# Changing a nanobody against an LPD16 domain-containing protein, step by step

A methionine on a helix is the landmark of this site, with a phenylalanine about one turn away and acidic side chains on either side. A strand and a valine-bearing loop run nearby. The target is an LPD16 domain-containing protein from an uncultured Oscillibacter species, and the binder is a nanobody (VHH). Every structure and binding outcome here is computed, and none was measured in an experiment.

Target sequence: AEQAAWKIGWNAYLAVECGAGHWDYHLYDEKFNETKSGELEVVGCSINEVRDMVLFENKLERRSMTPTDHGMLMEKAAMREQEAQAEKRESVLGQLSALKSGQKDKPSPAPEKKHREESR

Starting nanobody: EVQLVESGGGLVQPGGSLRLSCAASGRTDDVLYVGWYRQAPGKGRELVAGIVTFNGNTGYADSVKGRFTISRDNAKNTLYLQMNSLRPEDTAVYYCAFRSADRPSSNPALSEYWGQGTLVTVSS

Structure prediction before any mutation:
């Protein structure tokens, strides 16, 4: 399926994918947190036109853009999302003493891909 | 705040032509995509043709390319669909929409304006 990604200025990324009857897009900040996503129901548009509509709606159309690897962007975004979820789980567990009595399955914290794994 | 009124539908024989109009009133300067949709009985709504407002580019569903032409008269704030070489499968209620190009989940009602629809029946 058709897909592409771009770095937008210094502080954003855009990923676009062709779906069934629509286009999906995702915007990310410079640390790969997703800031917005959506679908575009448009007909007869190229992927570059879809990119330009997303940029226009989000007031990014006047910034530089540089093609980047869609797969690598999505991988970095997925890694960032996993880190954010782990941070939330640890915050909750640290607040409840009752959790100390539960059996501790080592939660699936370690990512399988090459990662920034540091125990806290 | 935007009101849309479609007109121009009717009964036509296969091979015939119709011109649909969509008159808009109110503020439309936030709209990024204007288009025509259709819905045949028992089917989902289908986007048929559209115009990207910031550059004027048009696009068409494959089923209507070469037969339908979308245009816009900005002075009259009116969207048109010229439908030629009509076929029975074009039978549907046609709706115009002034909308954003995406559907932001936080405020979808402000991103879409729809008309009441105008019926096109293509039958021998």
């Amino acid at each position: 399926a058709e897909q592409a990604a771009w770095k937008i200025g210094w502080n954003a990324y855009l990923a676009v994918e062709c779906g069934a009857g629509h286009w999906d897009y995702h915007l990310y900040d410079e640390k790969f947190n997703e800031t917005k996503s959506g679908e575009l129901e448009v007909v007869g548009c190229s992927i570059n036109e879809v990119r330009d509509m997303v940029l226009f709606e989000n007031k990014l159309e006047r910034r530089s853009m540089t093609p980047t690897d869609h797969g690598m962007l999505m991988e970095k975004a997925a890694m960032r999302e996993q880190e954010a979820q782990a941070e939330k789980r640890e915050s909750v567990l640290g607040q409840l003493s009752a959790l100390k009595s539960g059996q501790k399955d080592k939660p699936s914290p370690a990512p399988e891909k090459k990662h920034r794994e540091e125990s806290r | 705040e935007v009101q849309l009124v479609e007109s121009g539908g009717g009964l036509v024989q296969p091979g015939g032509s119709l011109r649909l109009s969509c008159a808009a009133s109110g503020r439309t300067d936030d709209v990024l995509y204007v288009g025509w949709y259709r819905q045949a009985p028992g089917k989902g709504r289908e986007l048929v043709a559209g115009i990207v407002t910031f550059n004027g580019n048009t696009g068409y569903a494959d089923s209507v390319k070469g037969r339908f032409t979308i245009s816009r008269d900005n002075a009259k704030n009116t969207l048109y669909l010229q439908m030629n070489s009509l076929r029975p499968e074009d039978t549907a209620v046609y709706y115009c929409a002034f909308r954003s190009a995406d559907r932001p989940s936080s405020n979808p009602a402000l991103s879409e304006y729809w008309g009441q629809g105008t019926l096109v029946t293509v039958s021998s």

Numbering is sequential along each chain, with no antibody scheme. In the starting model, binder L32 (CDR1) and V52, F54 and N57 (CDR2) face the target helix around that methionine, M53. Binder Y33 and framework L47 meet the target loop at V42 and V43, while D102 and R103 of CDR3 reach toward the strand.

## Step 1: R99S/R103A

Both arginines are in CDR3. R99 only grazes target E41, whereas R103 forms a salt bridge with it and a backbone-to-backbone hydrogen bond with target E39.

The variant is predicted to bind worse than the starting design, and the model cannot place it reliably. Removing positive charge next to an acidic surface is a plausible cause, though the two changes cannot be separated.

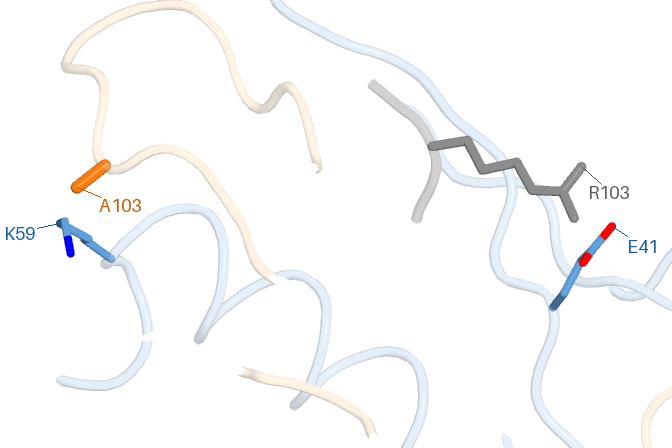
R103A near target E41 and K59, overlaid on the earlier pose, with the old side chain gray, the new one orange and target residues blue. In every panel, a dashed line is a polar contact in that particular model; the text counts only contacts that most of the models share.

## Step 2: R99I/S100R/A101N

These CDR3 residues make only light contacts: R99 with target E41, S100 with target E57, and A101 with target E39 through V42, M53 and E57.

This combination scores below the starting design. Its binding geometry is uncertain, so no new contact explains the result. An arginine at the neighboring position does not appear to make up for the other changes.

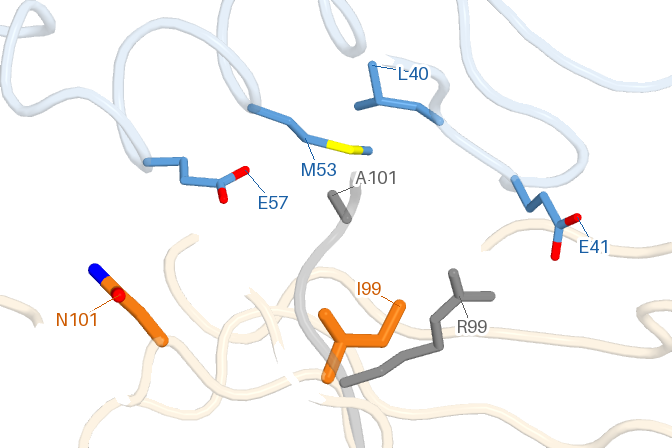
A101N and R99I laid onto the earlier pose beside target L40, E41, M53 and E57.

## Step 3: F54L/A101I/R103H

Binder F54 rests against target D52, M53 and F56. A101 lies loosely between the target's strand and helix, and R103 pairs with target E41.

By the model, the variant is less likely to bind than the start, and no dependable complex emerges. Leucine offers less flat surface than phenylalanine and histidine is mostly uncharged, so both the helix contact and the salt bridge may suffer.

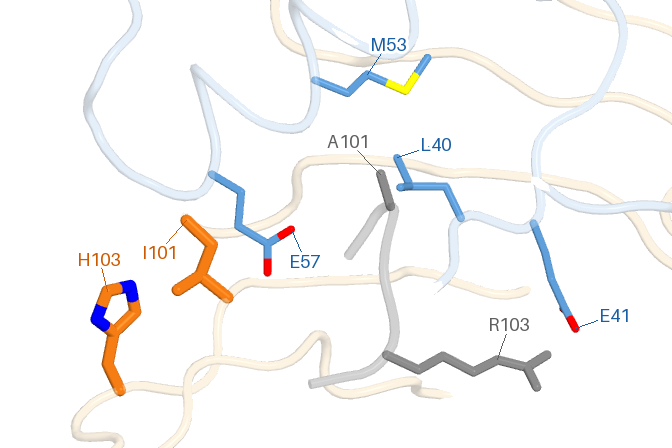
A101I and R103H superimposed on the earlier pose, with target L40, E41, M53 and E57.

## Step 4: Y33F/F54D

Binder Y33 leans on target V42 and hydrogen bonds to the backbone of target V43. F54 covers part of the target helix.

Predicted binding is weaker than for the start, with no clear placement. Phenylalanine lacks tyrosine's hydroxyl, and aspartate would bring negative charge close to target D52. Either could be responsible.

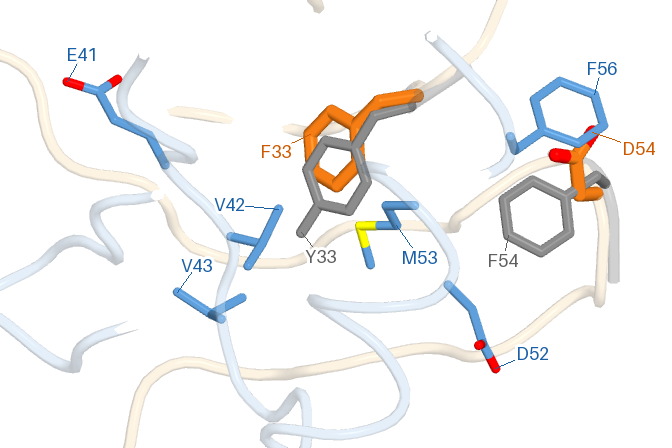
Y33F and F54D on the earlier pose, with target V42, V43, D52, M53 and F56.

## Step 5: N57S

N57, in the binder's CDR2, hydrogen bonds to target E49 on the helix.

This single change scores below the starting design and leaves the complex poorly defined. Serine can also donate a hydrogen bond, but its shorter reach may be a handicap in this particular background.

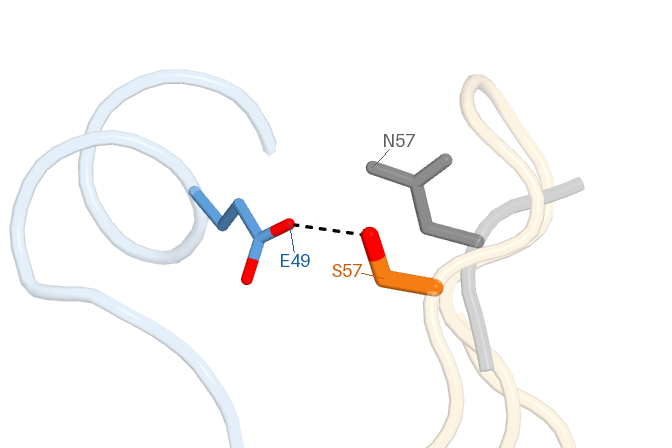
N57S next to target E49.

## Step 6: F54W/G59D

Also in CDR2, F54 lies against target D52, M53 and F56, while G59 just brushes target V43 and G44.

The pair is predicted to bind worse than the start. Without a trustworthy structure, the reasons are guesses: tryptophan may be too bulky here, or the added aspartate may be unwelcome near an acidic site.

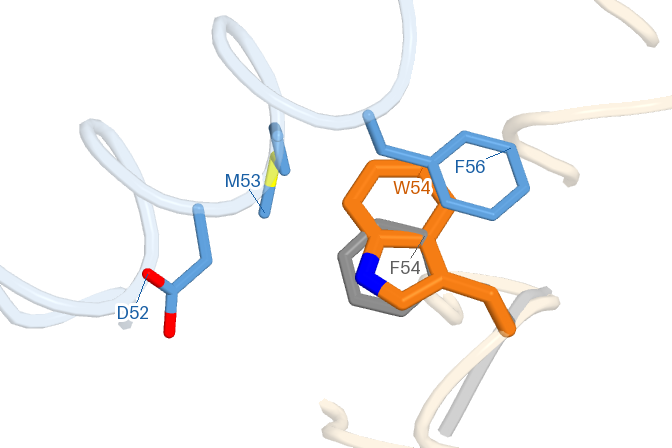
F54W overlaid on the earlier pose against target D52, M53 and F56.

## Step 7: A101V/D102Y

Binder A101 has only glancing contacts. D102 sits against target Y25, hydrogen bonds to it and forms a salt bridge with target K36, though it also lies near the like charge of target E57.

The model rates this variant less likely to bind than the start and finds no convincing arrangement. Losing the salt bridge, or crowding the loop with larger side chains, may outweigh any relief from repulsion.

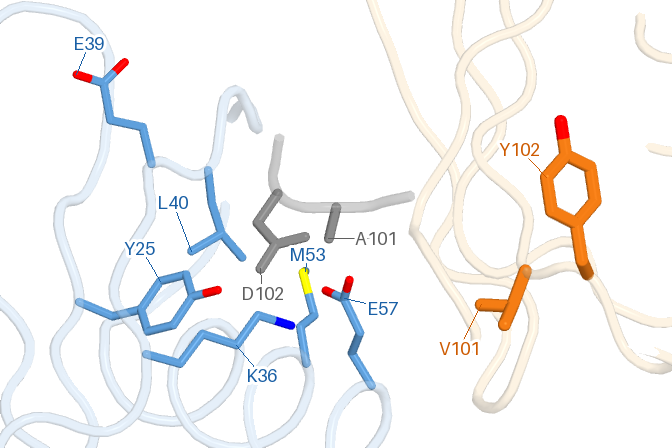
D102Y and A101V placed on the earlier pose among target Y25, K36, L40, M53 and E57.

## Step 8: L32F/S100P/D102P

Binder L32 contacts target F56 and E57, S100 skims that same glutamate, and D102 engages target Y25 and K36.

The variant is predicted to bind more weakly than the start, and its position is unresolved. Proline restricts the backbone and has no amide hydrogen, so two of them could distort CDR3. Little can be concluded about L32F itself.

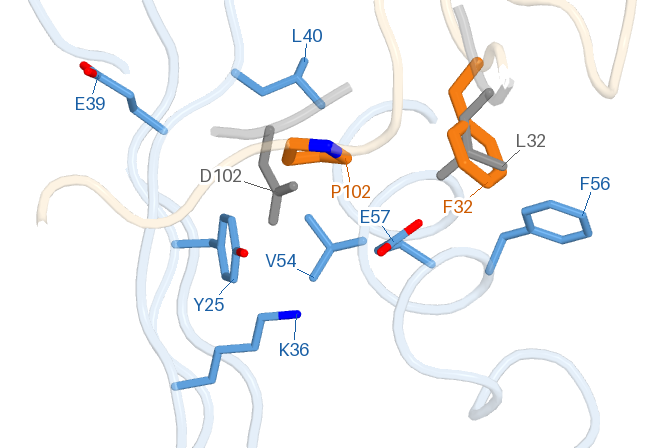
D102P and L32F with target Y25, K36, F56 and E57.

## Step 9: A101T/R103F

Binder A101 lightly meets both strand and helix, while R103 bonds with target E39 and E41.

The result scores below the start, with no reliable contacts to inspect. Phenylalanine cannot form a salt bridge, and the branched threonine may fit poorly. Every replacement of A101 has come with other changes, so its own tolerance is unknown.

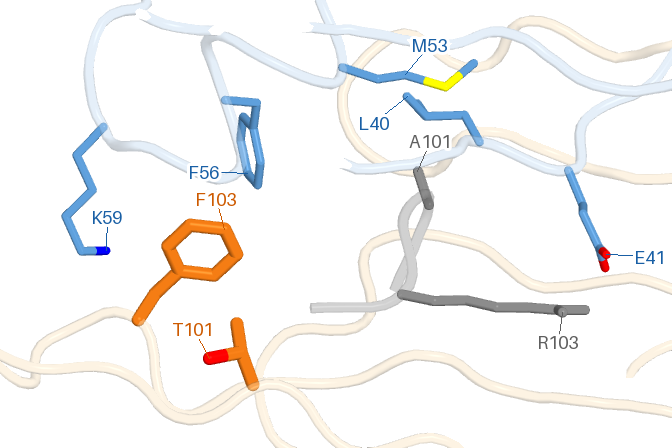
A101T and R103F overlaid on the earlier pose near target L40, E41, M53, F56 and K59.

## Step 10: R99N

Here binder R99 changes alone. Its only contact in the starting model is a faint one with target E41.

The variant is predicted to bind worse than the start and has no settled placement. So slight a contact hardly explains this. The arginine may contribute through general attraction to the acidic site, or by supporting the shape of CDR3.

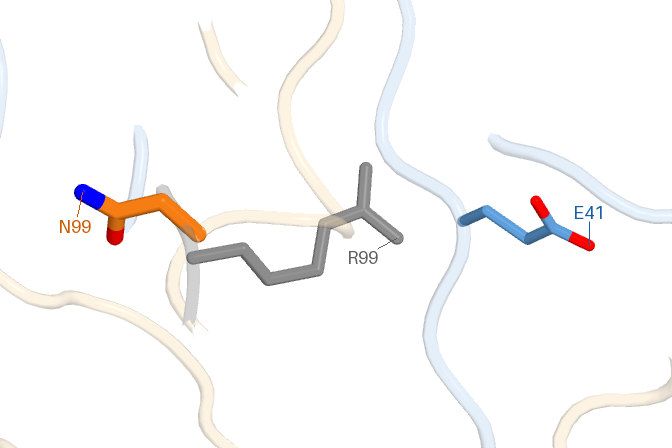
R99N beside target E41.

## Step 11: R103K

Binder R103 has its salt bridge to target E41 and its backbone bond to target E39. Lysine keeps the positive charge.

By the model, binding is less likely than with the starting arginine, and the geometry is uncertain. Charge alone seems insufficient here. Arginine's longer reach and flat, hydrogen-bonding guanidinium group may matter too.

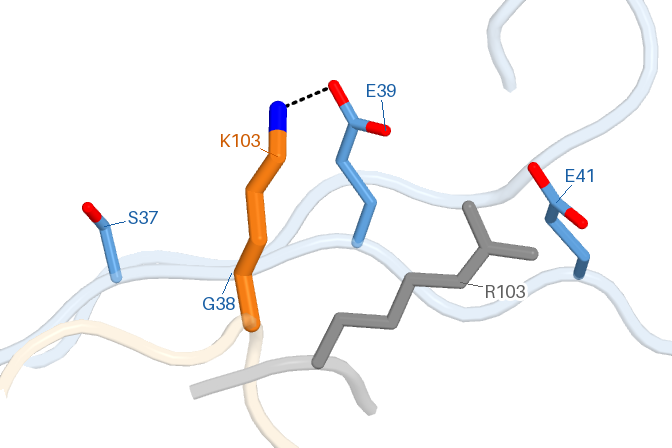
R103K alongside target S37, G38, E39 and E41.

## Step 12: D30S/V52I/R99D

This step alters each CDR. D30 has no lasting target contact, V52 rests on target M53, and R99 grazes target E41.

Together the changes score below the start and give no credible complex. The charge reversal at binder position 99 is a natural suspect near so many glutamates, but this variant does not isolate it.

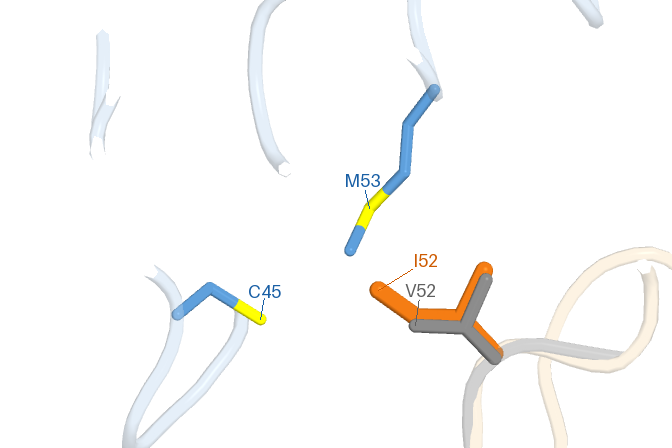
V52I laid onto the earlier pose with target C45 and M53.

## Step 13: R103G

Glycine removes the whole side chain that binder R103 extends to target E41, and loosens the backbone that pairs with target E39.

The variant is predicted to bind more weakly than the start, again without a firm placement. Every variant lacking R103 has lost ground, which suggests that the starting interface depends on this arginine.

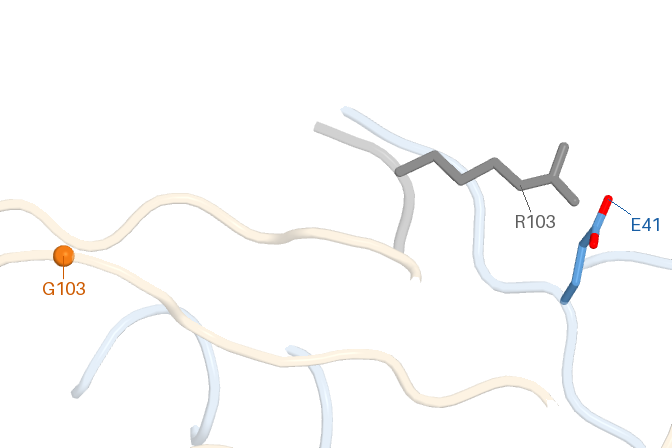
R103G superimposed on the earlier pose near target E41.

## Step 14: V52I

Binder V52 contacts target M53. Isoleucine keeps its branched, nonpolar character and adds one carbon.

This design is predicted to bind better than the start and becomes the best design so far. I52 keeps the contact with target M53 and also reaches target C45 and E49, probably filling space that valine leaves open. The setback in step 12 therefore likely comes from the accompanying changes. V52I is carried forward.

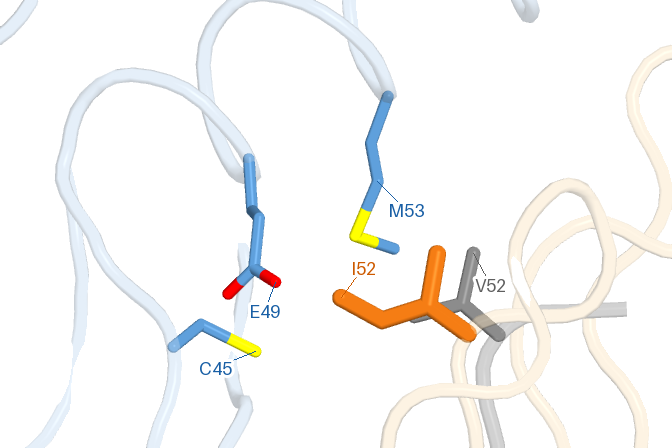
V52I among target C45, E49 and M53.

## Step 15: Y33N

In the V52I design, binder Y33 still lies against target V42 and hydrogen bonds to the backbone of target V43.

The variant scores far below the best design so far and cannot be placed with any certainty. Asparagine can form hydrogen bonds, but it is probably too short to reach the same backbone, and it has no ring to cover the valine.

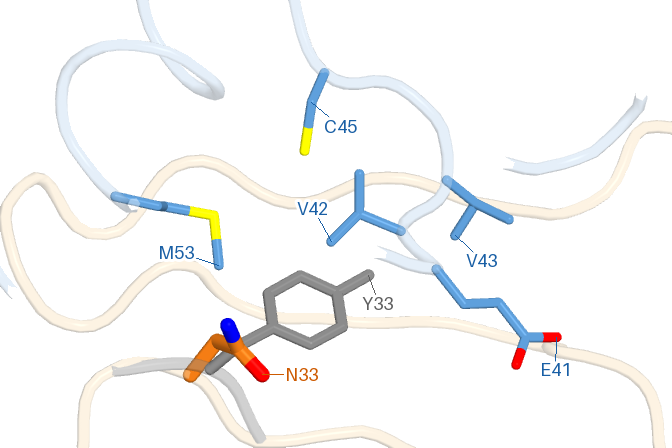
Y33N on the earlier pose with target E41, V42, V43, C45 and M53.

## Step 16: L32Y/E112Y

At this stage binder L32 contacts target F56, and E112 in CDR3 has no consistent partner on the target.

The pair is predicted to bind far more tightly than the best design so far, and both changes are kept. Y32 spreads across target M53, F56 and E57 and hydrogen bonds to E57. Y112 hydrogen bonds to the backbone of target E41.

Other contacts shift too. Framework Y37 gains a hydrogen bond to target E41, and binder R99 now bonds to the backbone of target E39 and lies along target L40. Binder L47 loses contact with target E41, and binder F54 with target F56. Broader coverage of the helix, new hydrogen bonds and the removal of a negative charge could all contribute, so neither change gets sole credit.

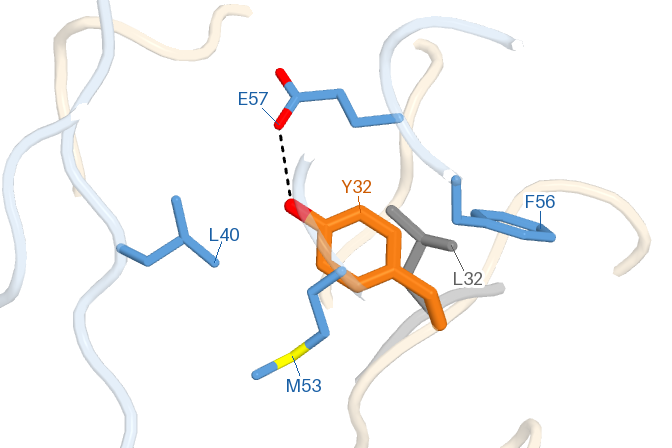
L32Y against target L40, M53, F56 and E57.

## Step 17: N55S/N57S/L110A

In CDR2, N55 lightly meets target E49 and N57 hydrogen bonds to it. L110 in CDR3 makes no persistent target contact.

This variant scores above the best design so far and replaces it, so all three changes carry forward. S57 keeps the hydrogen bond to target E49, S55 and A110 have no steady partners, and binder F54 regains target F56.

The contacts do not show which change is responsible. N57S alone scores below the start in step 5, so its effect may depend on the surrounding interface, or the other two changes may outweigh its cost.

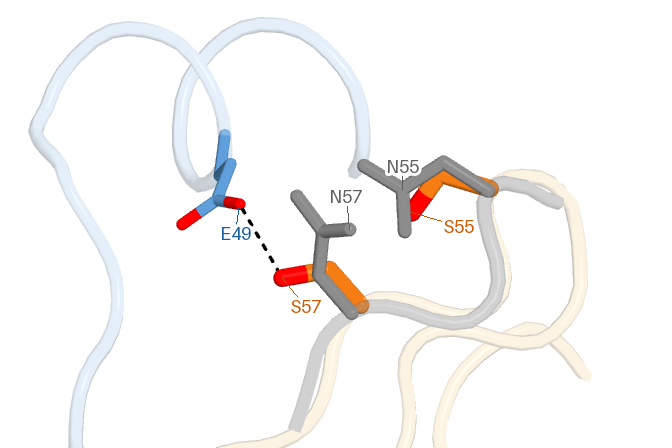
N57S and N55S near target E49.

## Step 18: Y32F/Y112F

Both binder tyrosines lose their hydroxyls. Y32 covers target M53, F56 and E57 and hydrogen bonds to E57, while Y112 bonds to the backbone of target E41.

Predicted binding is about the same, and the best design so far stays in place. F32 keeps the helix contacts, without the hydrogen bond, and adds target L40. F112 only grazes target E41, and binder S105 loses its backbone bond to target E39. The hydroxyls thus seem dispensable, perhaps offset by the added packing. The gain in step 16 may owe more to the rings or to the removal of binder E112.

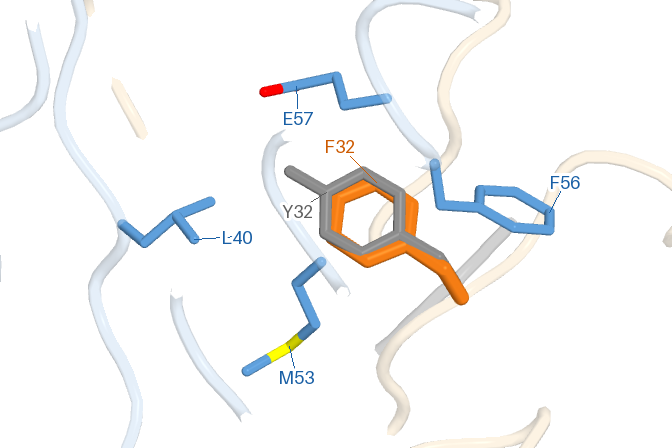
Y32F with target L40, M53, F56 and E57.

## The overall best design

The best design is the one from step 17, carrying L32Y/V52I/N55S/N57S/L110A/E112Y. It is predicted to bind far better than the start, and the model is confident about its interface.

Final sequence: EVQLVESGGGLVQPGGSLRLSCAASGRTDDVYYVGWYRQAPGKGRELVAGIITFSGSTGYADSVKGRFTISRDNAKNTLYLQMNSLRPEDTAVYYCAFRSADRPSSNPAASYYWGQGTLVTVSS

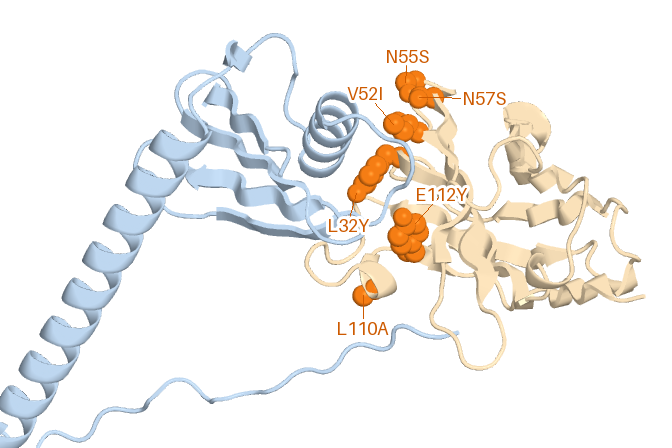
The whole final complex, with the target pale blue, the binder pale orange and the side chains that differ from the start as orange spheres.

CDR3 now engages differently. D102 and R103 remain in the sequence but are no longer among the main contacts. Binder R99 forms a salt bridge with target E57, and A101 rests against that glutamate. Binder S105 hydrogen bonds to target Y25 and the backbones of target S37 and E39, while P108 lies on target E39 and E41. Framework R45 now supplies the salt bridge to target E41.

## What this target wants from a binder

The predictions favor nonpolar coverage of the helix around target M53 and F56. On the binder, that means an aromatic ring at 32, either tyrosine or phenylalanine, isoleucine at 52 and a retained phenylalanine at 54. At target V42 and V43, they favor binder Y33, with both its ring and its hydrogen bond, next to L47.

Around that patch, the favored design meets the target's glutamates with positive charges and hydrogen-bond donors: binder R99 for target E57, R45 and Y37 for target E41, and S57 for target E49. Binder S105 holds the strand's backbone, and an aromatic residue at 112 sits by target E41.

The clearest change to avoid, by the model, is replacing binder Y33 with a short polar residue such as asparagine. Replacing R99 or R103 is also disfavored in the starting background, even with lysine at 103. Added aspartates and CDR3 prolines appear only in lower-scoring combinations, so they call for caution, though none is tested alone.